# Fitting a minibinder to a Tle1-like phospholipase domain

A lone lysine stands out at the binding site, a positive charge beside a largely nonpolar stretch of helix and loop. It belongs to the target, a T6SS phospholipase effector Tle1-like catalytic domain-containing protein from Mycobacteriaceae. All structures and binding outcomes here come from computation, and none is measured.

Target sequence: MTMGKNIVICFDGTGNQIRAAGNTNVVRGYDMVIHDQTDRQISYYDPGVGTDPAIGTYAPAGQFVARILGFAFGIGLRAKLAQAYTYLIERWQPGDRIFIFGFSRGAFCARGLAGLLNSVGMLRPGSQNLVPYAVSLYAQSCASWSPERWDQLHSFSRTLARREDGKFAIPITYLGLWDTVSAPGIFKRNMQWPYAPSVPNAQAGRHAVSIDEKRRPYREYLIKSLGDERLVDEAWFAGIHSDIGGDYADDDRLSDIALKWVIEGAAEHGLLVNTEKYQRYCSVEPTYAMGKIHRVNWLWALLIFRRRHIPDGAWIHASVADRMTEDKSYRPPLPEHTAIVDAQWATPATDIRM

Starting binder, 79 residues: SREKRLKESLEVLVILIRGDVDENVVMGALAALAMVINEEDVRILRRELLKKAENEEEREKAKEAIKILERKVRKRENQ

Predicted starting complex, target first:
């Protein structure tokens, strides 16, 4: 008798609204997963802390506004982490398979949840009153972690977390991420969440990263190798932040490509997906590579731009190469050595496993 | 300067009432503002924020935000 179910956790970056058009890839991914077979798959959607619709106010409004909003969003991210951890505590059983998706700051929260599960584990059912304390120990505001802080965290885990067959760390079956960013400003340094950079308990994953985002508050947060093989595949895509994660109502062709890539990886690892919705969302065509790269407000260009650095050896999604072929003016600063991935990306979406 | 602080505080408040901002983010921003403004500042911000509200939803958000901010500032100043 199989007792393992899929538990799907989705952290959005847009705030509290789901719309008829211009939804994020997190919303669209959440819509594609099967919801009506709760013995096989359950799901949790968090609308996130918002994609900060007044992003331009960070730069032109000065350091005070950025500091206040950065502090506020840090509090919001910790609250969303606590809510998702509570959902898992109430519903997780040994053998369950955890899938976590996130966009933007929601992707940071997704990586933080994985890190919390790696460092603390799973609290016992009925221990919801301990979640604020667990999160306070895990998500401390510090530049680095001392041995004393590690001892405190591990002592908490030894005392209060479940031990299943002698282990406390909880594996993540799949981590699906669109363009992770952390908190802006000084809170970026103070959000040193353990294992969020490397996510060593992720058994598989895909991280779609924006090439063309240049606003400093949206600096990339890449998956870091720990000297062991990294199991989360990271690839770079044409477009700015929301061209990768969605949210544009006028042209979502670029975000469709990134949606398809991340969701197909999850399905290969057992995510249950509705075939009709997969075909609707993921039937991309070769011309999608020429989707609109949205422009940032030109006032950002006057204040603080920094182009992202694509590391040597990076994976470049094949749609980028296709765009460069069709648009001779598109010349992103690719490193000397790259790997082109997902060469069959424009194959019709006819069926998806499971 | 006080004038700059008030202008920047108003900008934060306008962002909070116009966006679909999570309740925890709103409370965090109000707590942070309460540490750097006084009761006279809150009276000015109340007037100016209500002028910026463009519809009934924003007006109700503004009233609630200012009420919370007033309470936090009064608590701090009474210590």
């Amino acid at each position: 008798m199989t007792m393992g179910k899929n538990i799907v956790i989705c952290f959005d970056g847009t705030g509290n609204q789901i719309r008829a058009a211009g939804n994020t890839n997190v919303v669209r991914g959440y819509d594609m997963v099967i919801h009506d077979q709760t013995d096989r798959q359950i799901s949790y959607y968090d609308p996130g802390v918002g994609t900060d619709p007044a992003i331009g106010t960070y730069a032109p409004a000065g350091q005070f506004v950025a500091r206040i909003l950065g502090f506020a969003f840090g509090i919001g991210l910790r609250a969303k982490l606590a809510q998702a951890y509570t959902y898992l505590i109430e519903r997780w059983q040994p053998g369950d398979r955890i899938f976590i998706f996130g966009f933007s700051r929601g992707a940071f929260c997704a990586r933080g949840l994985a890190g919390l599960l790696n460092s603390v584990g799973m609290l016992r059912p009925g221990s919801q009153n301990l979640v604020p304390y667990a999160v306070s120990l895990y998500a401390q505001s510090c530049a680095s972690w001392s041995p004393e802080r590690w001892d405190q965290l591990h002592s908490f885990s030894r005392t209060l977390a479940r031990r299943e067959d002698g282990k406390f760390a909880i594996p993540i079956t799949y981590l699906g991420l669109w363009d992770t960013v952390s908190a802006p400003g000084i809170f970026k340094r103070n959000m040193q969440w353990p294992y969020a950079p490397s996510v060593p308990n992720a058994q598989a994953g895909r991280h779609a990263v924006s090439i063309d985002e240049k606003r400093r508050p949206y600096r990339e947060y890449l998956i870091k190798s720990l000297g062991d093989e990294r199991l989360v595949d990271e690839a770079w895509f044409a477009g700015i932040h929301s061209d990768i994660g969605g949210d544009y109502a006028d042209d979502d062709r670029l975000s469709d490509i990134a949606l398809k890539w991340v969701i197909e990886g999850a399905a290969e690892h057992g995510l249950l997906v509705n075939t009709e919705k997969y075909q609707r969302y993921c039937s991309v065509e070769p011309t999608y590579a020429m989707g609109k790269i949205h422009r940032v407000n030109w006032l950002w260009a006057l204040l603080i731009f920094r182009r992202r650095h694509i590391p040597d050896g990076a994976w470049i999604h094949a749609s980028v190469a296709d765009r460069m072929t069709e648009d001779k003016s598109y010349r992103p600063p690719l490193p000397e050595h790259t790997a082109i991935v997902d060469a069959q990306w424009a194959t019709p979406a006819t069926d998806i496993r499971m | 300067s006080r004038e700059k602080r008030l202008k920047e505080s108003l900008e934060v408040l306008v962002i909070l009432i116009r966006g679909d901002v999570d309740e925890n983010v709103v409370m965090g921003a109000l707590a942070a503002l309460a540490m750097v403004i006084n009761e006279e500042d809150v009276r000015i911000l109340r007037r100016e924020l209500l002028k910026k509200a463009e519809n009934e939803e924003e007006r109700e958000k503004a009233k609630e935000a200012i009420k919370i901010l007033e309470r936090k500032v009064r608590k701090r100043e009474n210590q």

In the starting model, the binder's first two helices lie against the target's Phe64, Val65, Ile68 and their neighbours, while the loop between those helices reaches the target's Gln17, Val49 and Lys80. Every substitution is made in the binder. Each mutant is compared with the parent sequence, meaning the best design up to that point.

## Mutant 1: p.Glu8Lys

Problem: Glu8, in the binder's first helix, rests against the target's Phe64 and Val65. What does reversing its charge do?

Solution: The substitution is expected to hurt, and the parent sequence stays. The mutant cannot be placed reliably on the target. Both side chains offer a nonpolar stem, so charge may be the difference that matters, although the old contacts include no salt bridge to explain it.

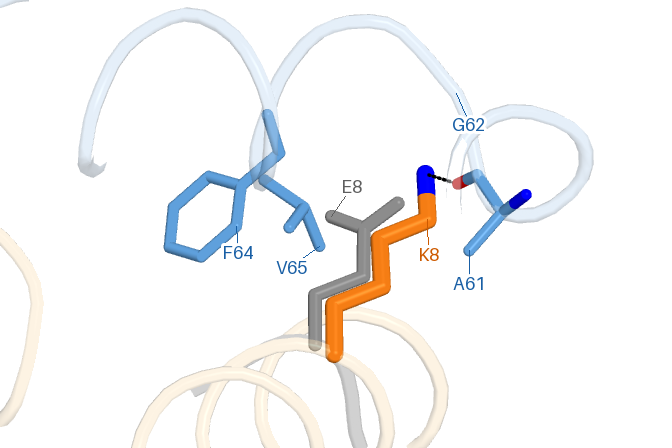
The p.Glu8Lys site near the target's Phe64 and Val65, with the old side chain gray, the new one orange and target residues blue. In every panel, a dashed line is a polar contact in that particular model; the text counts only contacts that most of the models share.

## Mutant 2: p.Asn78Lys

Problem: Asn78, in the binder's fourth helix, has no lasting contact with the target. How does lysine fare there?

Solution: Predicted binding is essentially unchanged, and the parent sequence is kept. Lysine finds no steady partner either, so this position probably lies too far from the interface to matter.

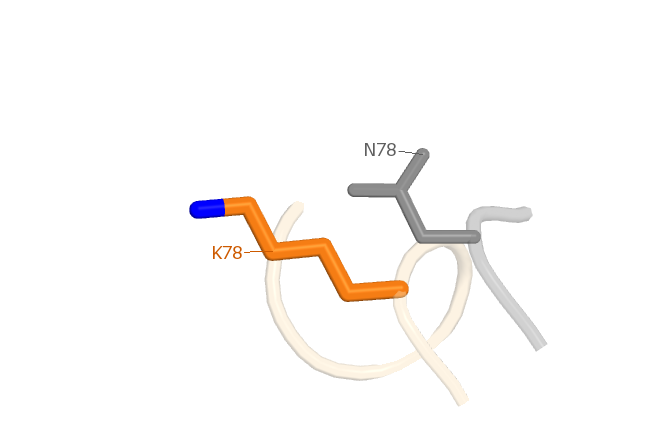
The p.Asn78Lys site, with no target residue near enough to draw.

## Mutant 3: p.Asn24Glu

Problem: Asn24, in the binder's second helix, sits against the target's Ala79, next to Lys80. What follows from a longer, acidic side chain?

Solution: Predicted binding is sharply reduced, so the substitution is dropped. No dependable binding arrangement emerges. A nearby lysine does not guarantee a salt bridge: glutamate may be too long for this spot, or may pay to shed water from its charge against a nonpolar alanine.

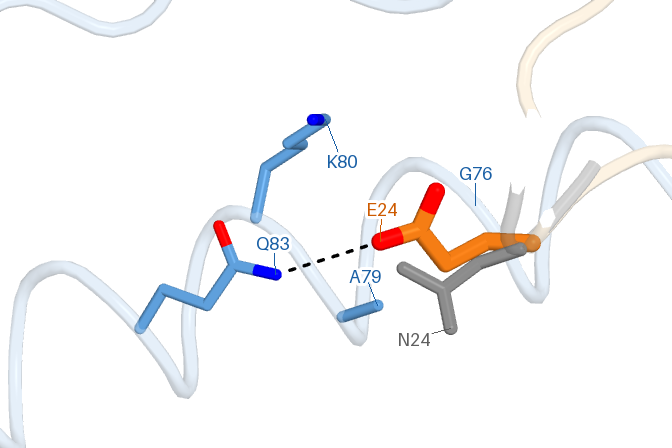
The p.Asn24Glu site beside the target's Gly76, Ala79, Lys80 and Gln83.

## Mutant 4: p.Gly19Met and p.Gly28Ala

Problem: The binder's loop residue Gly19 makes no steady target contact, while Gly28 in its second helix grazes the target's Phe71, Ala72 and Ile75. What happens when both gain side chains?

Solution: The pair is predicted to boost binding, and this mutant becomes the parent sequence. Met19 lies against the target's Asp52 and Ala54, and Ala28 against its Ala72 and Ile75. Elsewhere, binder Ile15 gains contact with target Leu69, while binder Leu33 loses target Ile68.

Alanine plausibly fills a small gap and steadies the helix, and methionine extends the contact surface. Because they arrive together, neither can be given the credit alone.

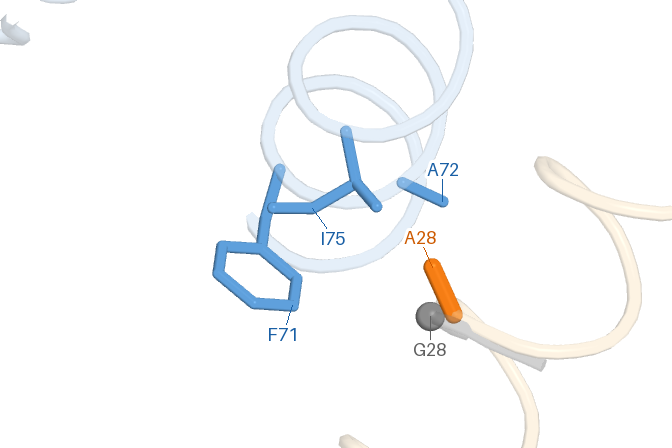
The p.Gly28Ala substitution facing the target's Phe71, Ala72 and Ile75.

## Mutant 5: p.Val21Tyr

Problem: Val21, in the binder's loop, touches the target's Phe73. How does a large aromatic side chain compare?

Solution: Predicted binding is improved, and Tyr21 joins the parent sequence. It keeps the Phe73 contact, reaches the target's Gly50 and forms a hydrogen bond to the backbone of target Thr51. Binder Val12 also picks up target Phe64, while binder Met19 leaves target Ala54. Tyrosine probably suits this boundary between helix and loop because it pairs a ring for nonpolar packing with a hydroxyl for exposed backbone.

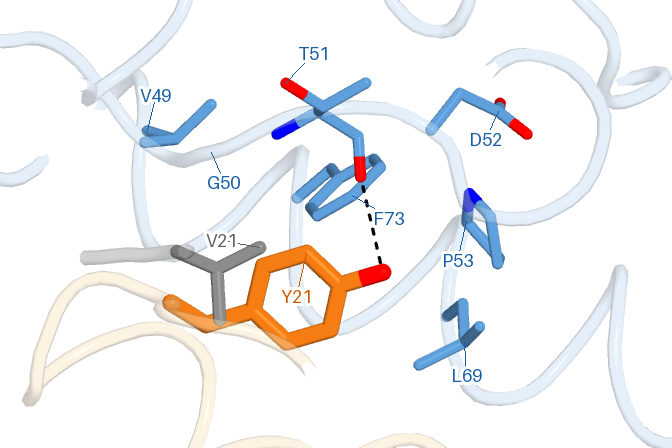
The p.Val21Tyr site among the target's Gly50, Thr51, Pro53 and Phe73.

## Mutant 6: p.Asp22Ile

Problem: The binder's loop residue Asp22 lies against the target's Val49 and Lys80, with a backbone-to-backbone hydrogen bond to the former and a salt bridge to the latter. What is the effect of isoleucine?

Solution: It is expected to hurt badly and is not kept. The modelled complex has no reliable arrangement. Isoleucine could in principle pack against valine, but it cannot pair with the lysine's charge, and that loss is a likely cause.

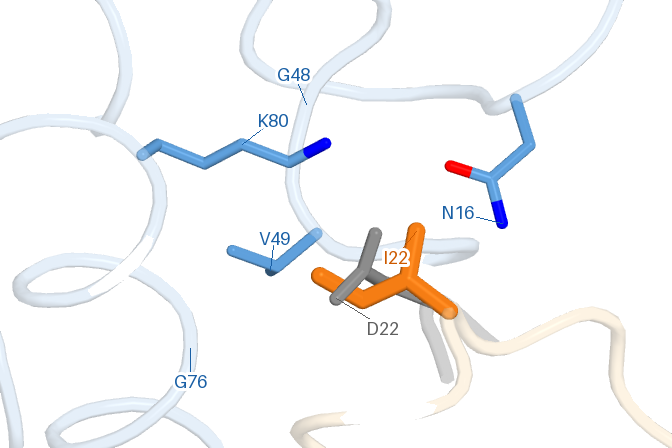
The p.Asp22Ile site near the target's Gly48, Val49, Gly76 and Lys80.

## Mutant 7: p.Asp22Val

Problem: Binder Asp22 still bonds to the backbone of target Val49 and pairs with target Lys80. How does valine, closer to aspartate in size, perform?

Solution: Valine is predicted to diminish binding greatly, so Asp22 stays. Again the binder's placement is uncertain, which suggests that isoleucine's size was not the main difficulty. Both replacements remove the charge, and both branch close to the backbone, which may also disturb the loop's shape.

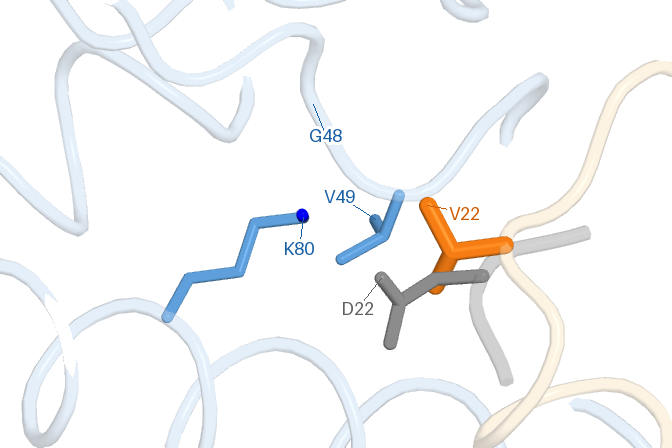
The p.Asp22Val site beside the target's Gly48, Val49 and Lys80.

## Mutant 8: p.Ala28Lys

Problem: Ala28, in the binder's second helix, meets the target's Ala72 and Ile75. What does a long, basic side chain do here?

Solution: Predicted binding is much reduced, and the parent sequence stands. No trustworthy pose is found. Lysine would probably crowd the closely apposed helices and bring a charge into nonpolar surroundings.

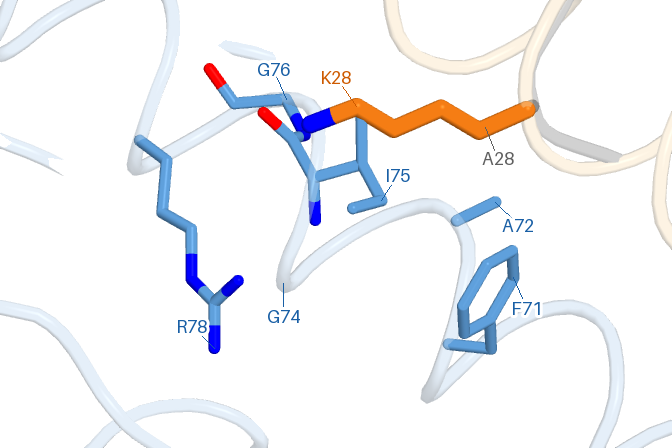
The p.Ala28Lys mutant laid onto the parent's pose, near the target's Phe71, Ala72, Ile75 and Arg78.

## Mutant 9: p.Met19Pro and p.Tyr21Phe

Problem: In the binder's loop, Met19 now only brushes the target's Thr51 and Pro53, while Tyr21 contacts target Gly50 and Phe73 and bonds to the Thr51 backbone. What results from proline and phenylalanine together?

Solution: The combination is expected to hurt considerably, and neither substitution is retained. Pro19 has no steady target contact. Phe21 keeps Phe73 but loses Gly50 and the hydrogen bond. The missing hydroxyl is a reasonable suspect, but proline also restricts the loop's backbone, and the two effects cannot be separated.

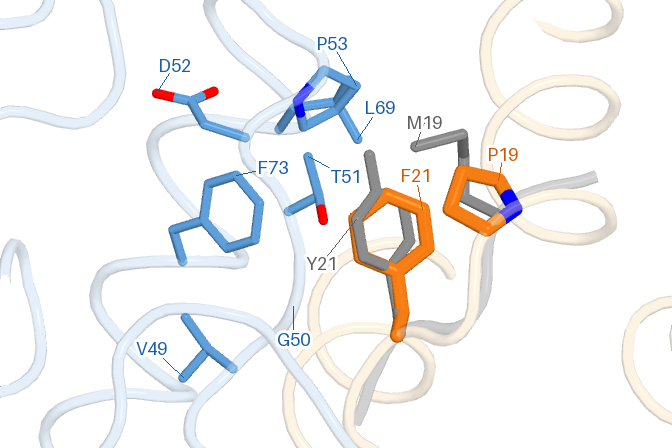
The p.Tyr21Phe and p.Met19Pro sites near the target's Gly50, Thr51, Pro53 and Phe73.

## Mutant 10: p.Ala28Val and p.Val36Arg

Problem: Along the binder's second helix, Ala28 touches the target's Ala72 and Ile75, and Val36 touches its Phe64. What happens when both are enlarged?

Solution: Predicted binding is reduced, leaving the parent sequence in place. Val28 adds target Phe71 to its contacts. Arg36 keeps Phe64 but comes near the like charge of target Arg67. Binder Glu11 and Ile15 gain target Ala61 and Val65, respectively, while binder Ile15, Asn24 and Ala32 lose target Leu69, Ala79 and Phe71.

This reshuffling suggests that the helices shift. Valine's bulk, repulsion between the arginines, or both could be responsible.

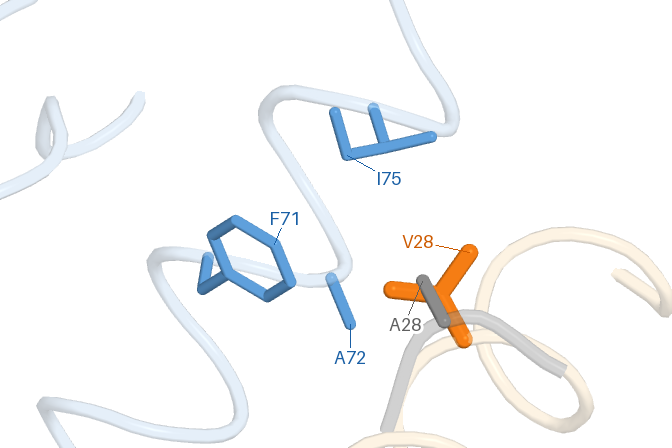
The p.Ala28Val substitution facing the target's Phe71, Ala72 and Ile75.

## Mutant 11: p.Leu16Tyr

Problem: Leu16, in the binder's first helix, makes only glancing contact with the target's Leu69. How does tyrosine fare in its place?

Solution: The substitution is predicted to diminish binding severely and is set aside. The mutant does not settle convincingly on the target. So slight an original contact explains little; the rigid ring may fit poorly at the interface or upset the binder's own packing.

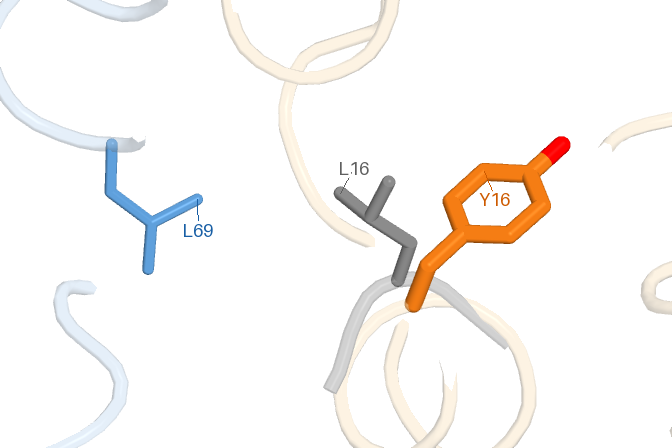
The p.Leu16Tyr mutant laid onto the parent's pose, beside the target's Leu69.

## Mutant 12: p.Ala29Leu

Problem: Ala29, in the binder's second helix, lightly touches the target's Ile68 and Ala72. What does a larger nonpolar side chain do?

Solution: Leucine is expected to hurt a great deal, so Ala29 remains. The binder is left without a well-defined position. Leucine's chemistry matches these neighbours, making size the likelier obstacle: a light contact need not mean there is room to fill.

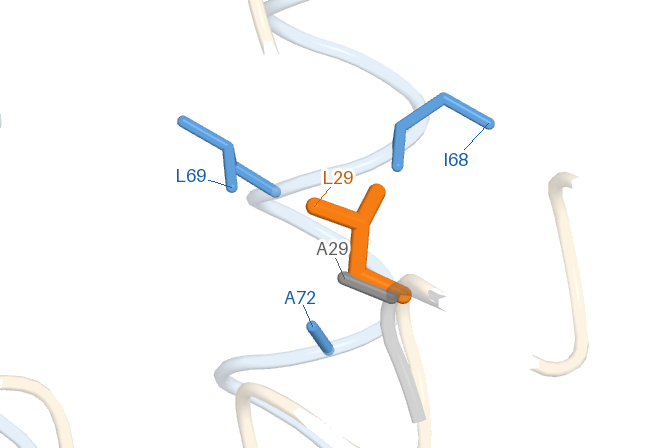
The p.Ala29Leu mutant laid onto the parent's pose, near the target's Ile68, Leu69 and Ala72.

## Mutant 13: p.Asp20Ser

Problem: The binder's loop residue Asp20 forms a hydrogen bond to target Gln17 in the starting model, but in the parent sequence it merely grazes target Gly15. What follows from serine?

Solution: Predicted binding is improved, and the mutant becomes the parent sequence. Ser20 skims the target's Thr14, Gly15, Val49 and Gly50 without any firm new interaction, so the contacts do not explain the gain. A small, neutral residue may simply sit more easily here than an unpaired charge.

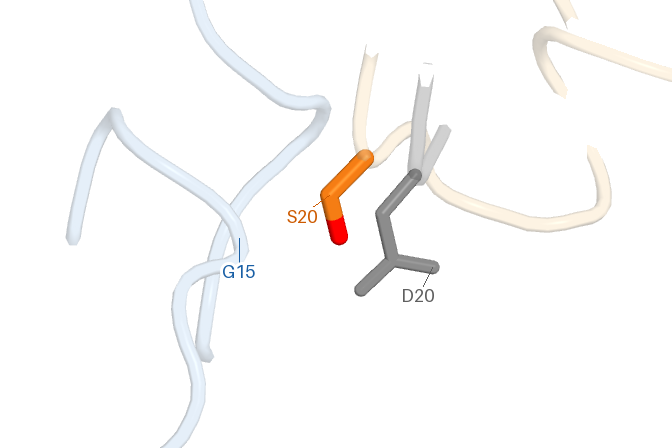
The p.Asp20Ser site beside the target's Gly15.

## Mutant 14: p.Tyr21Gln

Problem: Binder Tyr21 lies against the target's Gly50 and Phe73 and bonds to the backbone of its Thr51. How does glutamine, polar but without a ring, compare?

Solution: Glutamine is predicted to diminish binding steeply, and Tyr21 stays. Gln21 only brushes the target's Gly15, Gln17 and Gly50, losing both Phe73 and the hydrogen bond. Binder Ile15 also loses target Pro53, and binder Asp22 loses its backbone bond to target Val49. Tyrosine's ring and hydroxyl therefore seem to help seat the whole loop, a job that polarity alone does not do.

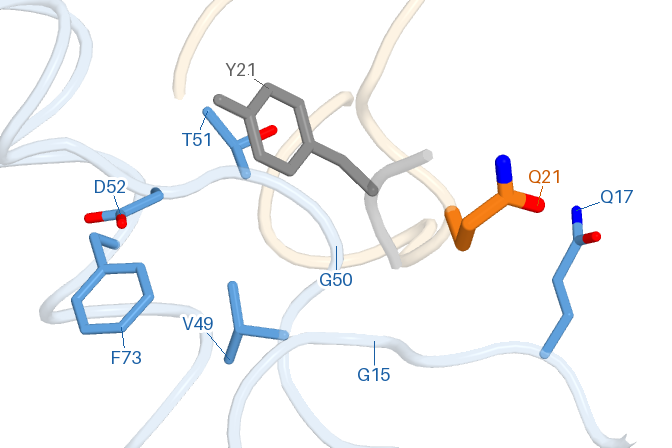
The p.Tyr21Gln site among the target's Gly15, Gln17, Gly50, Thr51 and Phe73.

## What this target wants

The best design overall is mutant 13, carrying p.Gly19Met, p.Asp20Ser, p.Val21Tyr and p.Gly28Ala. Its interface is modelled with confidence, and its predicted binding is far better than that of the starting binder.

Final sequence: SREKRLKESLEVLVILIRMSYDENVVMAALAALAMVINEEDVRILRRELLKKAENEEEREKAKEAIKILERKVRKRENQ

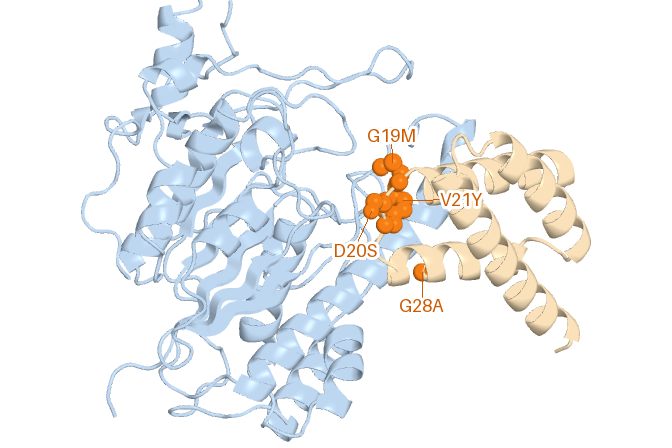
The whole final complex, with the target pale blue, the binder pale orange and the side chains that differ from the start shown as orange spheres.

The predictions favor a binder whose loop meets specific polar partners. Tyrosine at position 21 covers target Phe73 while bonding to the Thr51 backbone, and aspartate at 22 pairs with target Lys80 while its backbone bonds to Val49. Small, neutral serine is preferred to aspartate at 20. Methionine at 19 rests on target Pro53, though its separate contribution is unknown.

Along the helices, the favored design lays nonpolar Val12, Ile15, Val25, Ala32, Leu33 and Val36 over the target's surface from Phe64 to Phe73, mostly at positions never varied here. Small alanines at 28 and 29 appear to let the helices approach closely, with binder Glu8 and Asn24 retained at either end of the patch.

The predictions argue against bulk at binder positions 28 and 29, branched nonpolar residues at 22, glutamine at 21, tyrosine at 16, lysine at 8 and glutamate at 24. Proline at 19 with phenylalanine at 21, and valine at 28 with arginine at 36, are disfavored as pairs.